User: The target is a DUF5615 family PIN-like protein from Saprospirales. Where does my nanobody meet it?

Target: MLRFKLDENFSPSLTLKFKKRGFDAESVLDEKLSGSPDEDIFNICKLENRCLITLDLDFSNIIRFPADQTNGIIVVRPNRPANFEVMQTMTNLLLDQLSKNDPKGCLWILEPHQLRIRKPETE

Starting nanobody: EVQLVESGGGLVQPGGSLRLSCAASGRISSDWTVAWFRQAPGQEREFVAGITLDGRFTLYADSVRGRFTNSRDNSKNTLYLQMNSLRAEDTAVYYCAASNDEYWILTGGREAYKYWGQGTLVTVSS

Folding the sequences together gives this model.
Amino acid sequence: MLRFKLDENFSPSLTLKFKKRGFDAESVLDEKLSGSPDEDIFNICKLENRCLITLDLDFSNIIRFPADQTNGIIVVRPNRPANFEVMQTMTNLLLDQLSKNDPKGCLWILEPHQLRIRKPETE
Amino acid sequence: EVQLVESGGGLVQPGGSLRLSCAASGRISSDWTVAWFRQAPGQEREFVAGITLDGRFTLYADSVRGRFTNSRDNSKNTLYLQMNSLRAEDTAVYYCAASNDEYWILTGGREAYKYWGQGTLVTVSS
């Protein structure tokens, strides 16, 4: 079962969409982690074996946040103001990809018109 | 060396369907990205659809979402673009493009694709 940690930009209703798809999802809001430094969020996700889902592009820095040591990092970039309908659209796109593929060890960058996935390093 | 060859273009009536093929040869692997672009008369080349060669990840331009579908033939190094409900504005030369990058990249950025076919003409006219 895929396990996720969603940042505060994902409303409780969007977190519930993950759970209804059969994922073990929780939010930084549920653990009172809002405002924590990015490195603390990364380490908590790593310790809890959860893939991080965030709108913060800083997590795409593979030197600071090596995704290959984690259950994955997904950066969602709507590239426009993130109102409810935009976030619902982006969440549906993401859920469709997750139904097919495990993000473990990978960095995903999802935009409305672009998906980039950092390939794992050669074993 | 990678070579891409498009086929399947032709004349079709509005509301009709057409299937384009992109045959890939040379040193290409299932972790490559392939995309379809099109260029209408007097316009810039624009992204239509992208897919990883193994079929796992797909992305469509808004203008074709729901009407066009990528698919592949597992027995051949060939990708297909099924085009349904064709409209006059779909008239264009359609190009197949491929990338071998550290990322799987499904994008409208032409610069992300290193290999290009010669194109196949699709005309939608009554």

Reply: Mainly along target residues H113 to K119, largely a strand, and around nearby N101 and W108. Every structure and binding effect here is computed, not measured. Numbering is sequential along each chain, without an antibody scheme.

User: Weaker or stronger: the binder with F57L, Y103T, I105K and G108R?

Reply: Predicted weaker. Binder F57 originally rests against target N101, W108 and I117, and Y103 against target R118, while positions 105 and 108 lack steady contacts. Losing the rings may hurt, but the variant cannot be placed reliably, and no edit is isolated.

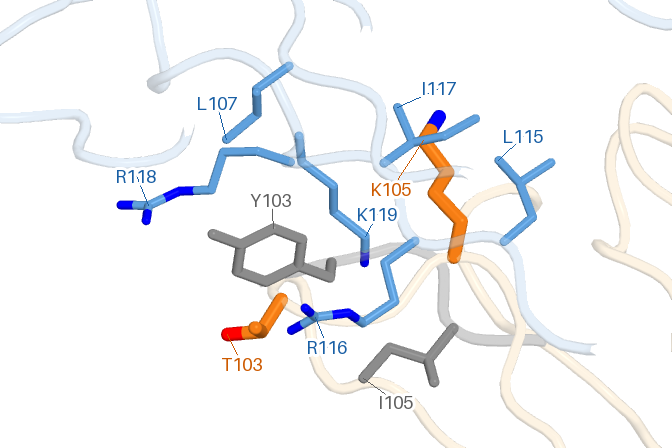
Y103T and I105K overlaid on the earlier pose near target R116 and R118, with old side chains gray, new ones orange and target residues blue. These views use one predicted model apiece and draw its polar contacts as dashes; the description keeps to bonds found in a majority of the models.

User: Does the F57Q variant lose affinity?

Reply: Yes, predicted affinity is lost, and no dependable pose emerges. Polar glutamine probably cannot replace the phenyl ring against hydrophobic target W108 and I117.

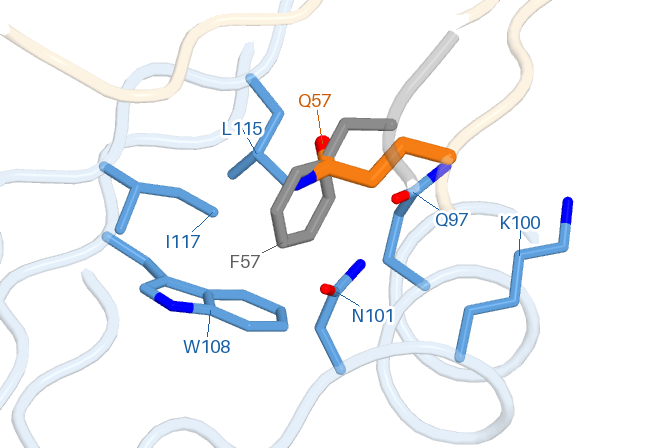
F57Q beside target N101, W108 and I117.

User: Gain, loss or no change from R56D and D101Q?

Reply: A predicted loss. Binder R56 grazes target N101, and the backbone of binder D101 hydrogen-bonds to target K119. Both edits alter charge, but the uncertain new pose leaves the cause open.

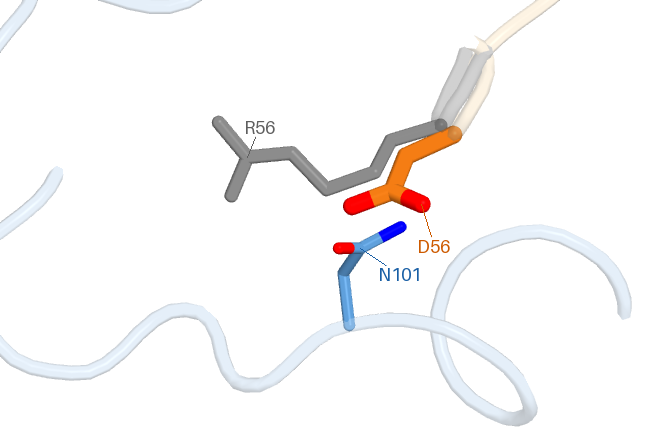
R56D overlaid on the earlier pose near target N101.

User: Do D101S and L106V make this a better binder?

Reply: No, a worse one in the predictions. They shorten residues beside target K119 and L115, respectively. Without a trustworthy pose, contacts cannot explain the drop.

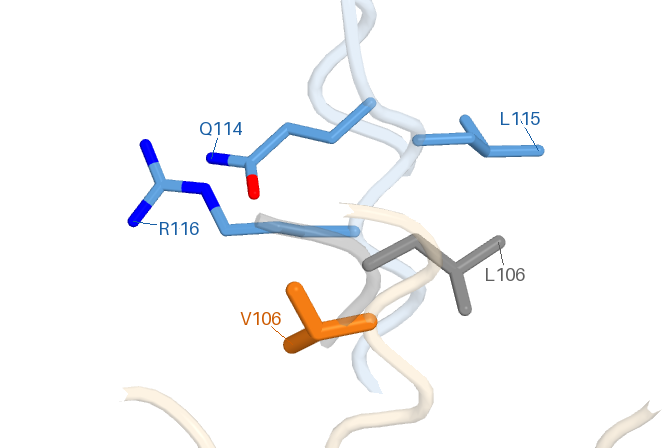
L106V near target Q114, L115 and R116.

User: Is R56N with L59N, N100Y and Y103T an upgrade or a downgrade?

Reply: A predicted downgrade, with placement uncertain. Binder L59 and Y103 originally lean on target Q114 and R118, while R56 and N100 only brush the target. Small polar replacements at 59 and 103 may sacrifice that packing.

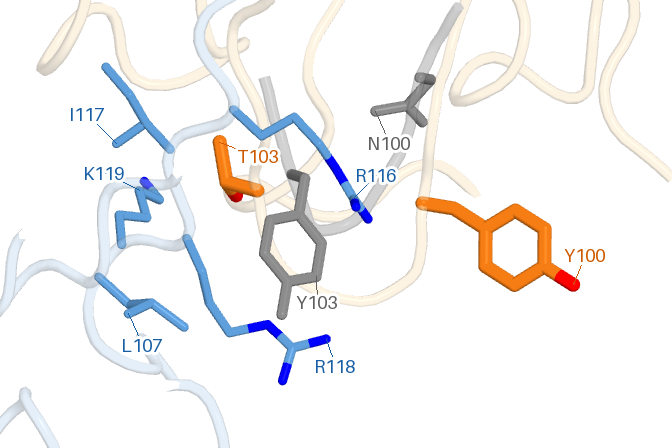
Y103T and N100Y near target R118 and K119.

User: Weaker or stronger with R56Y?

Reply: Weaker, as modelled, so the starting sequence remains the working design. Arginine's slight contact with target N101 hardly explains this, and tyrosine's placement is unresolved. Charge or flexibility may matter.

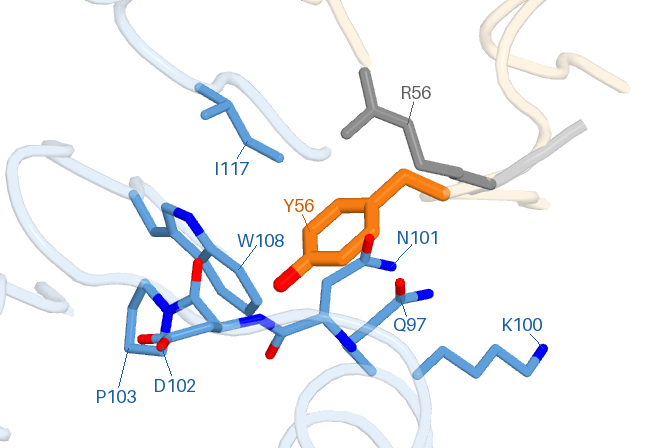
R56Y overlaid on the earlier pose near target N101 and D102.

User: Does the variant with D31R and G108A lose affinity?

Reply: No, it gains predicted affinity and becomes the working design. In CDR1, R31 keeps the backbone hydrogen bond to target K119, lies against that lysine despite their like charges, and bonds to the backbone of target P120. Binder A108 just reaches target H113.

The pose also shifts, adding hydrogen bonds from binder R56, T58 and N100 to target N101, Q97 and K119, respectively. Neither edit can take sole credit.

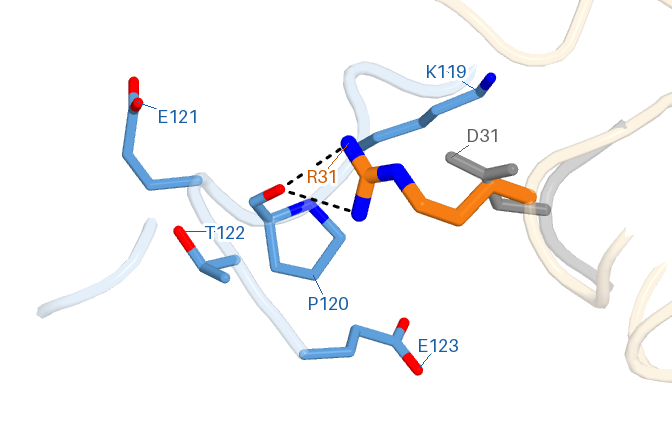
D31R near target K119 and P120, with the old binder overlaid on the new pose.

User: Gain, loss or no change from Y103W, I105T, T107S and A112L?

Reply: A predicted gain, and all these CDR3 edits carry forward. W103 keeps tyrosine's contacts with target I109 and R116 to R118, and its larger ring also reaches target L107. T105 adds target Q114 to its R116 contact, S107 preserves the hydrogen bond to Q114, and L112 now skims Q114.

Binder A108 gains a backbone bond with target H113, while R31 leaves target K119. Broader packing and better backbone pairing may both contribute.

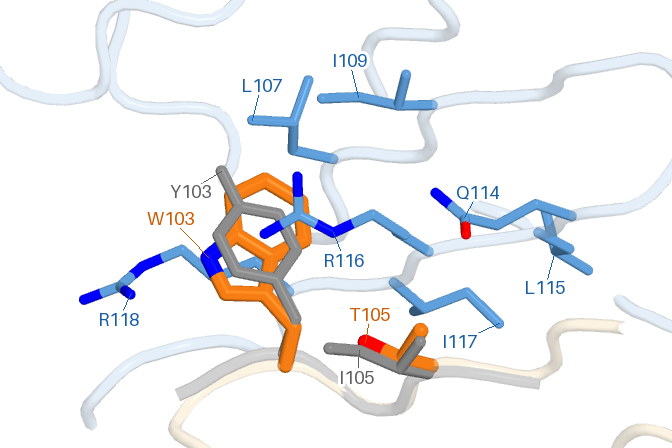
Y103W and I105T beside target L107, I109, Q114 and R116.

User: Does A108Y make this a better binder?

Reply: Yes, it is predicted to, and it joins the working design. Tyrosine keeps the backbone bond with target H113 and adds packing against that histidine, which plausibly explains the gain. Binder R31 also regains its contacts with target K119.

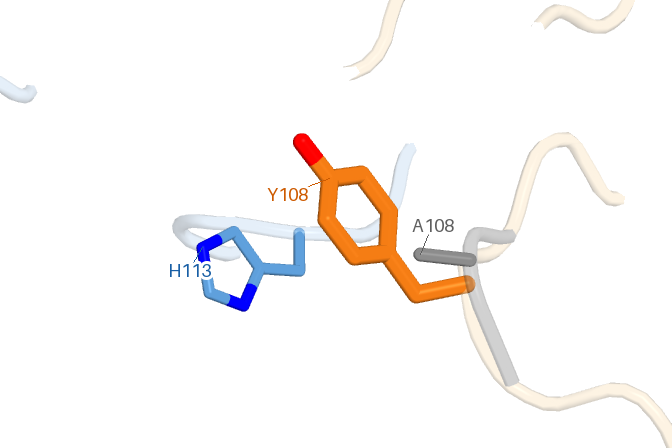
A108Y beside target H113.

User: Is R56G with L106I an upgrade or a downgrade?

Reply: A computed downgrade. I106 retains leucine's backbone pairing with target L115, but G56 loses the bond to target N101, and binder R31 leaves target K119. That casts suspicion on glycine, though this step cannot separate the edits.

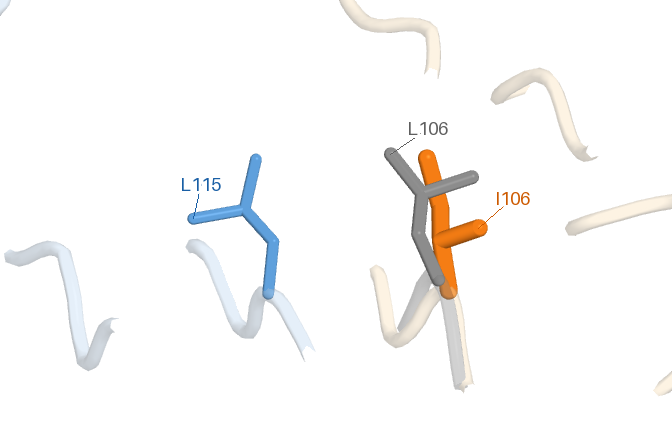
L106I beside target L115.

User: Weaker or stronger with W104I and L106I?

Reply: Neither: predicted binding is about the same, and the working design stays. Both positions keep their backbone bonds, to target I117 and L115. The smaller I104 still touches target K119 but gives up packing against I117 and P120. New contacts from binder F57 and L59 may compensate.

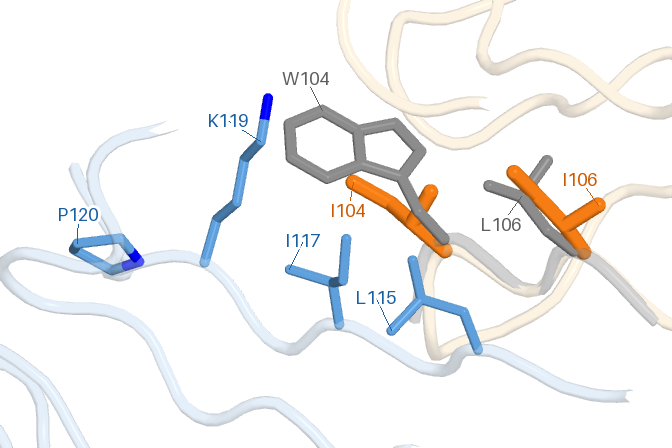
W104I and L106I along target L115, I117, K119 and P120.

User: Does the variant with T58S, S107Q, Y108F and L112I lose affinity?

Reply: Yes, predicted affinity falls. Positions 58, 107 and 108 keep their contacts with target Q97, Q114 and H113, while 112 loses its faint touch on Q114. Elsewhere, binder R31 loses its bond to target P120, and E102 its packing against target R118. These changes single out no edit.

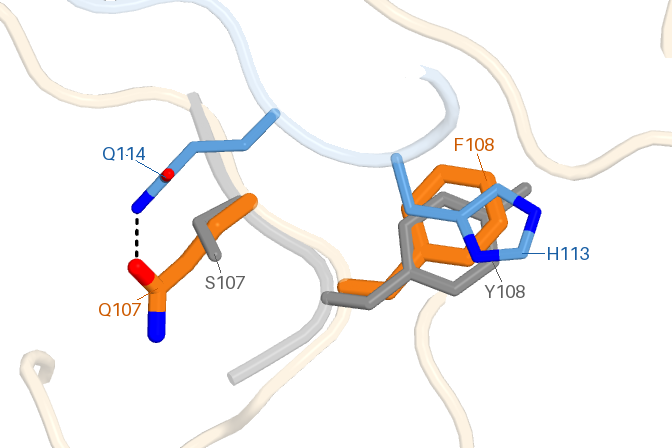
S107Q and Y108F beside target H113 and Q114.

User: Gain, loss or no change from R56G and Y108A?

Reply: A large predicted loss. G56 keeps the backbone bond to target N101 here, but A108 loses both the packing and the backbone bond with target H113. Removing the ring probably loosens this end of the CDR3 contact, though glycine may add to the damage.

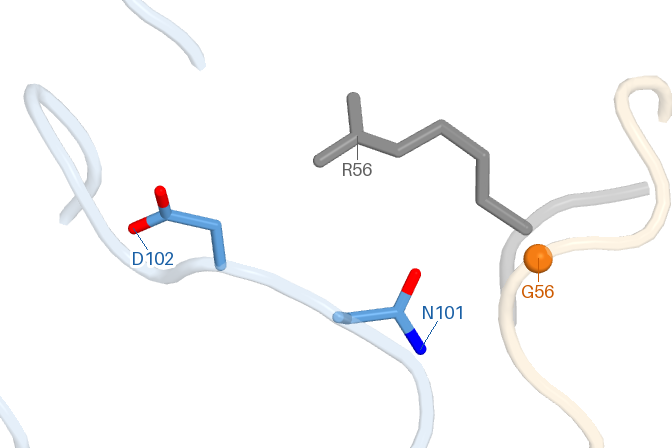
R56G near target N101 and D102.

User: Does R56G alone make a better binder?

Reply: No, a worse one by prediction, so this edit has its own cost. The bond to target N101 fades to a slight touch, and binder R31 loses its bonds to target K119 and P120. Since tyrosine also fares poorly here, arginine's charge or reach may matter more than bulk.

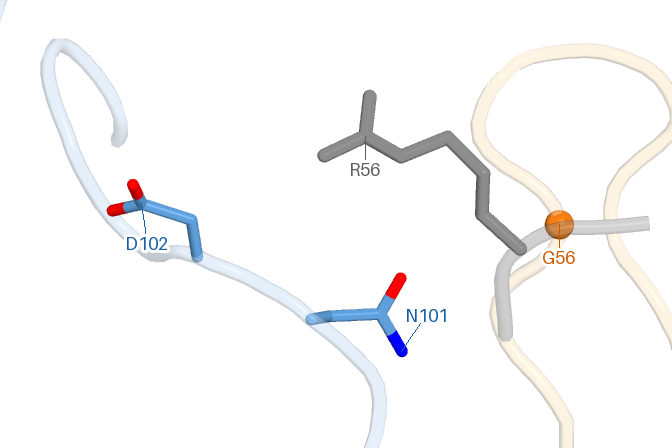
R56G beside target N101 and D102.

User: Is I28L with W104I an upgrade or a downgrade?

Reply: Neither; a predicted sideways move, which is not kept. Position 28 has no steady target contact either way. I104 again sheds some packing but holds its backbone bond with target I117, suggesting that the backbone matters more than the ring. A new salt bridge from binder D54 to target K119 may also help.

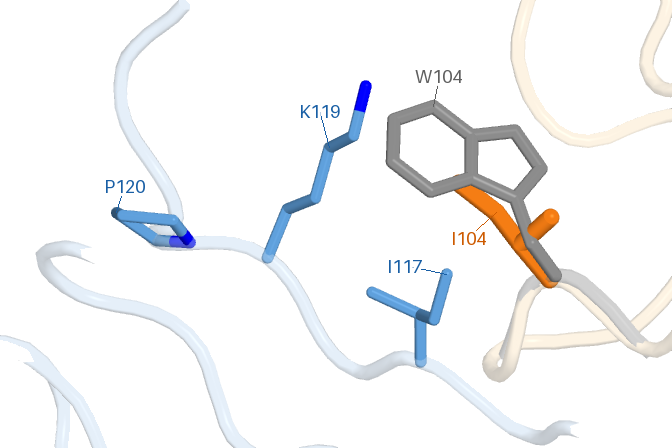
W104I beside target I117, K119 and P120.

User: Weaker or stronger with R56K, F57L, D101R and W103H?

Reply: Far weaker in the predictions, with no reliable pose. Binder R56 and D101 normally make backbone bonds to target N101 and K119, while F57 and W103 cover hydrophobic surface around target I117. Shrinking both aromatics could strip that cover, and R101 might repel K119, but their shares are unknown.

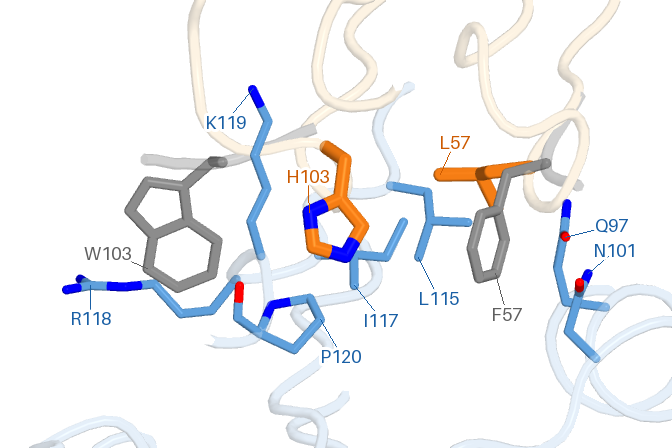
W103H and F57L overlaid on the earlier pose near target N101, I117 and R118.

User: Does the variant with R31I and F57Y lose affinity?

Reply: Yes, modelled affinity drops. Y57 keeps phenylalanine's contacts, whereas I31 loses those with target K119 and P120. Binder N100 and D101 also lose their bonds to K119. A disrupted polar network is a plausible cause, although tyrosine's added hydroxyl cannot be cleared.

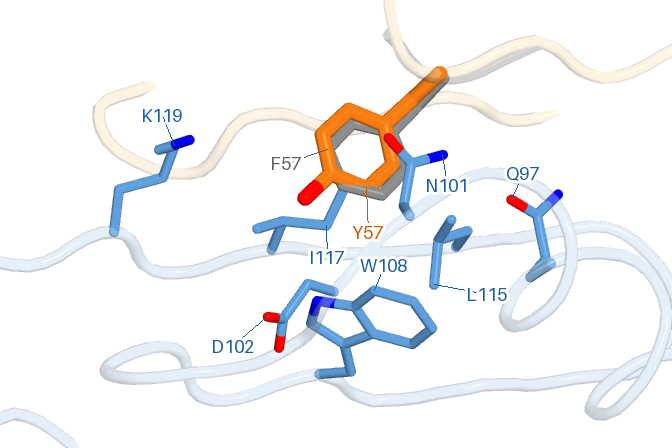
F57Y beside target N101, W108 and I117.

User: Gain, loss or no change from L106I and Y108A?

Reply: A predicted loss. The backbone bonds with target L115 and H113 survive, but packing against H113 disappears. Because L106I is tolerated alongside W104I, the missing tyrosine ring is the likelier cause.

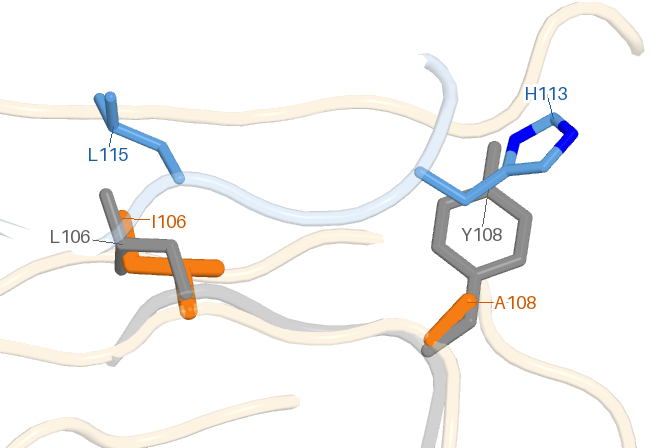
L106I and Y108A beside target H113 and L115.

User: Which design is best overall?

Reply: The working design carrying D31R, Y103W, I105T, T107S, G108Y and A112L. It is predicted to bind far better than the start, with a confidently modelled interface.

Final nanobody: EVQLVESGGGLVQPGGSLRLSCAASGRISSRWTVAWFRQAPGQEREFVAGITLDGRFTLYADSVRGRFTNSRDNSKNTLYLQMNSLRAEDTAVYYCAASNDEWWTLSYGRELYKYWGQGTLVTVSS

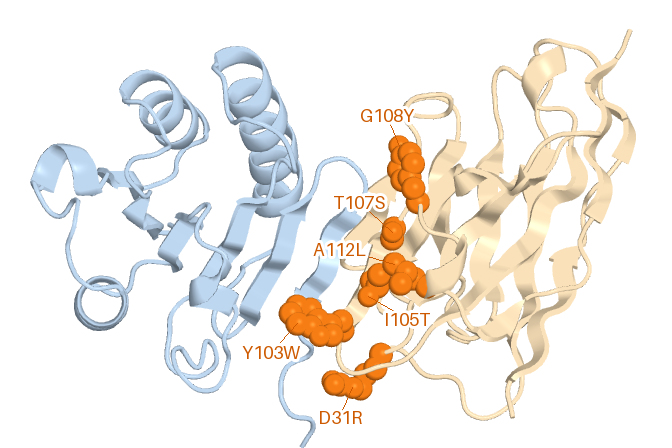
The final complex, with the target pale blue, the binder pale orange and side chains that differ from the start as orange spheres.

User: What does this target want from a binder?

Reply: The predictions favor a CDR3 running alongside the target strand, with binder 102, 104, 106 and 108 pairing backbone to backbone with target K119, I117, L115 and H113. Isoleucine appears tolerated at 104 and 106, while tyrosine at 108, against H113, is the best-isolated gain.

They also favor a broad aromatic at 103 over target L107 and I109, and small hydroxyl side chains at 105 and 107 near target R116 and Q114, though these edits arrive together. Binder E102 supplies a salt bridge to target R118.

Around that core, the preferred residues are phenylalanine at 57 against target W108 and I117, arginine at 56 near target N101, and probably arginine at 31, bonding to target P120. The changes to avoid are glycine or tyrosine at 56, removing the ring at 57 or 108 and, less certainly, shrinking 103.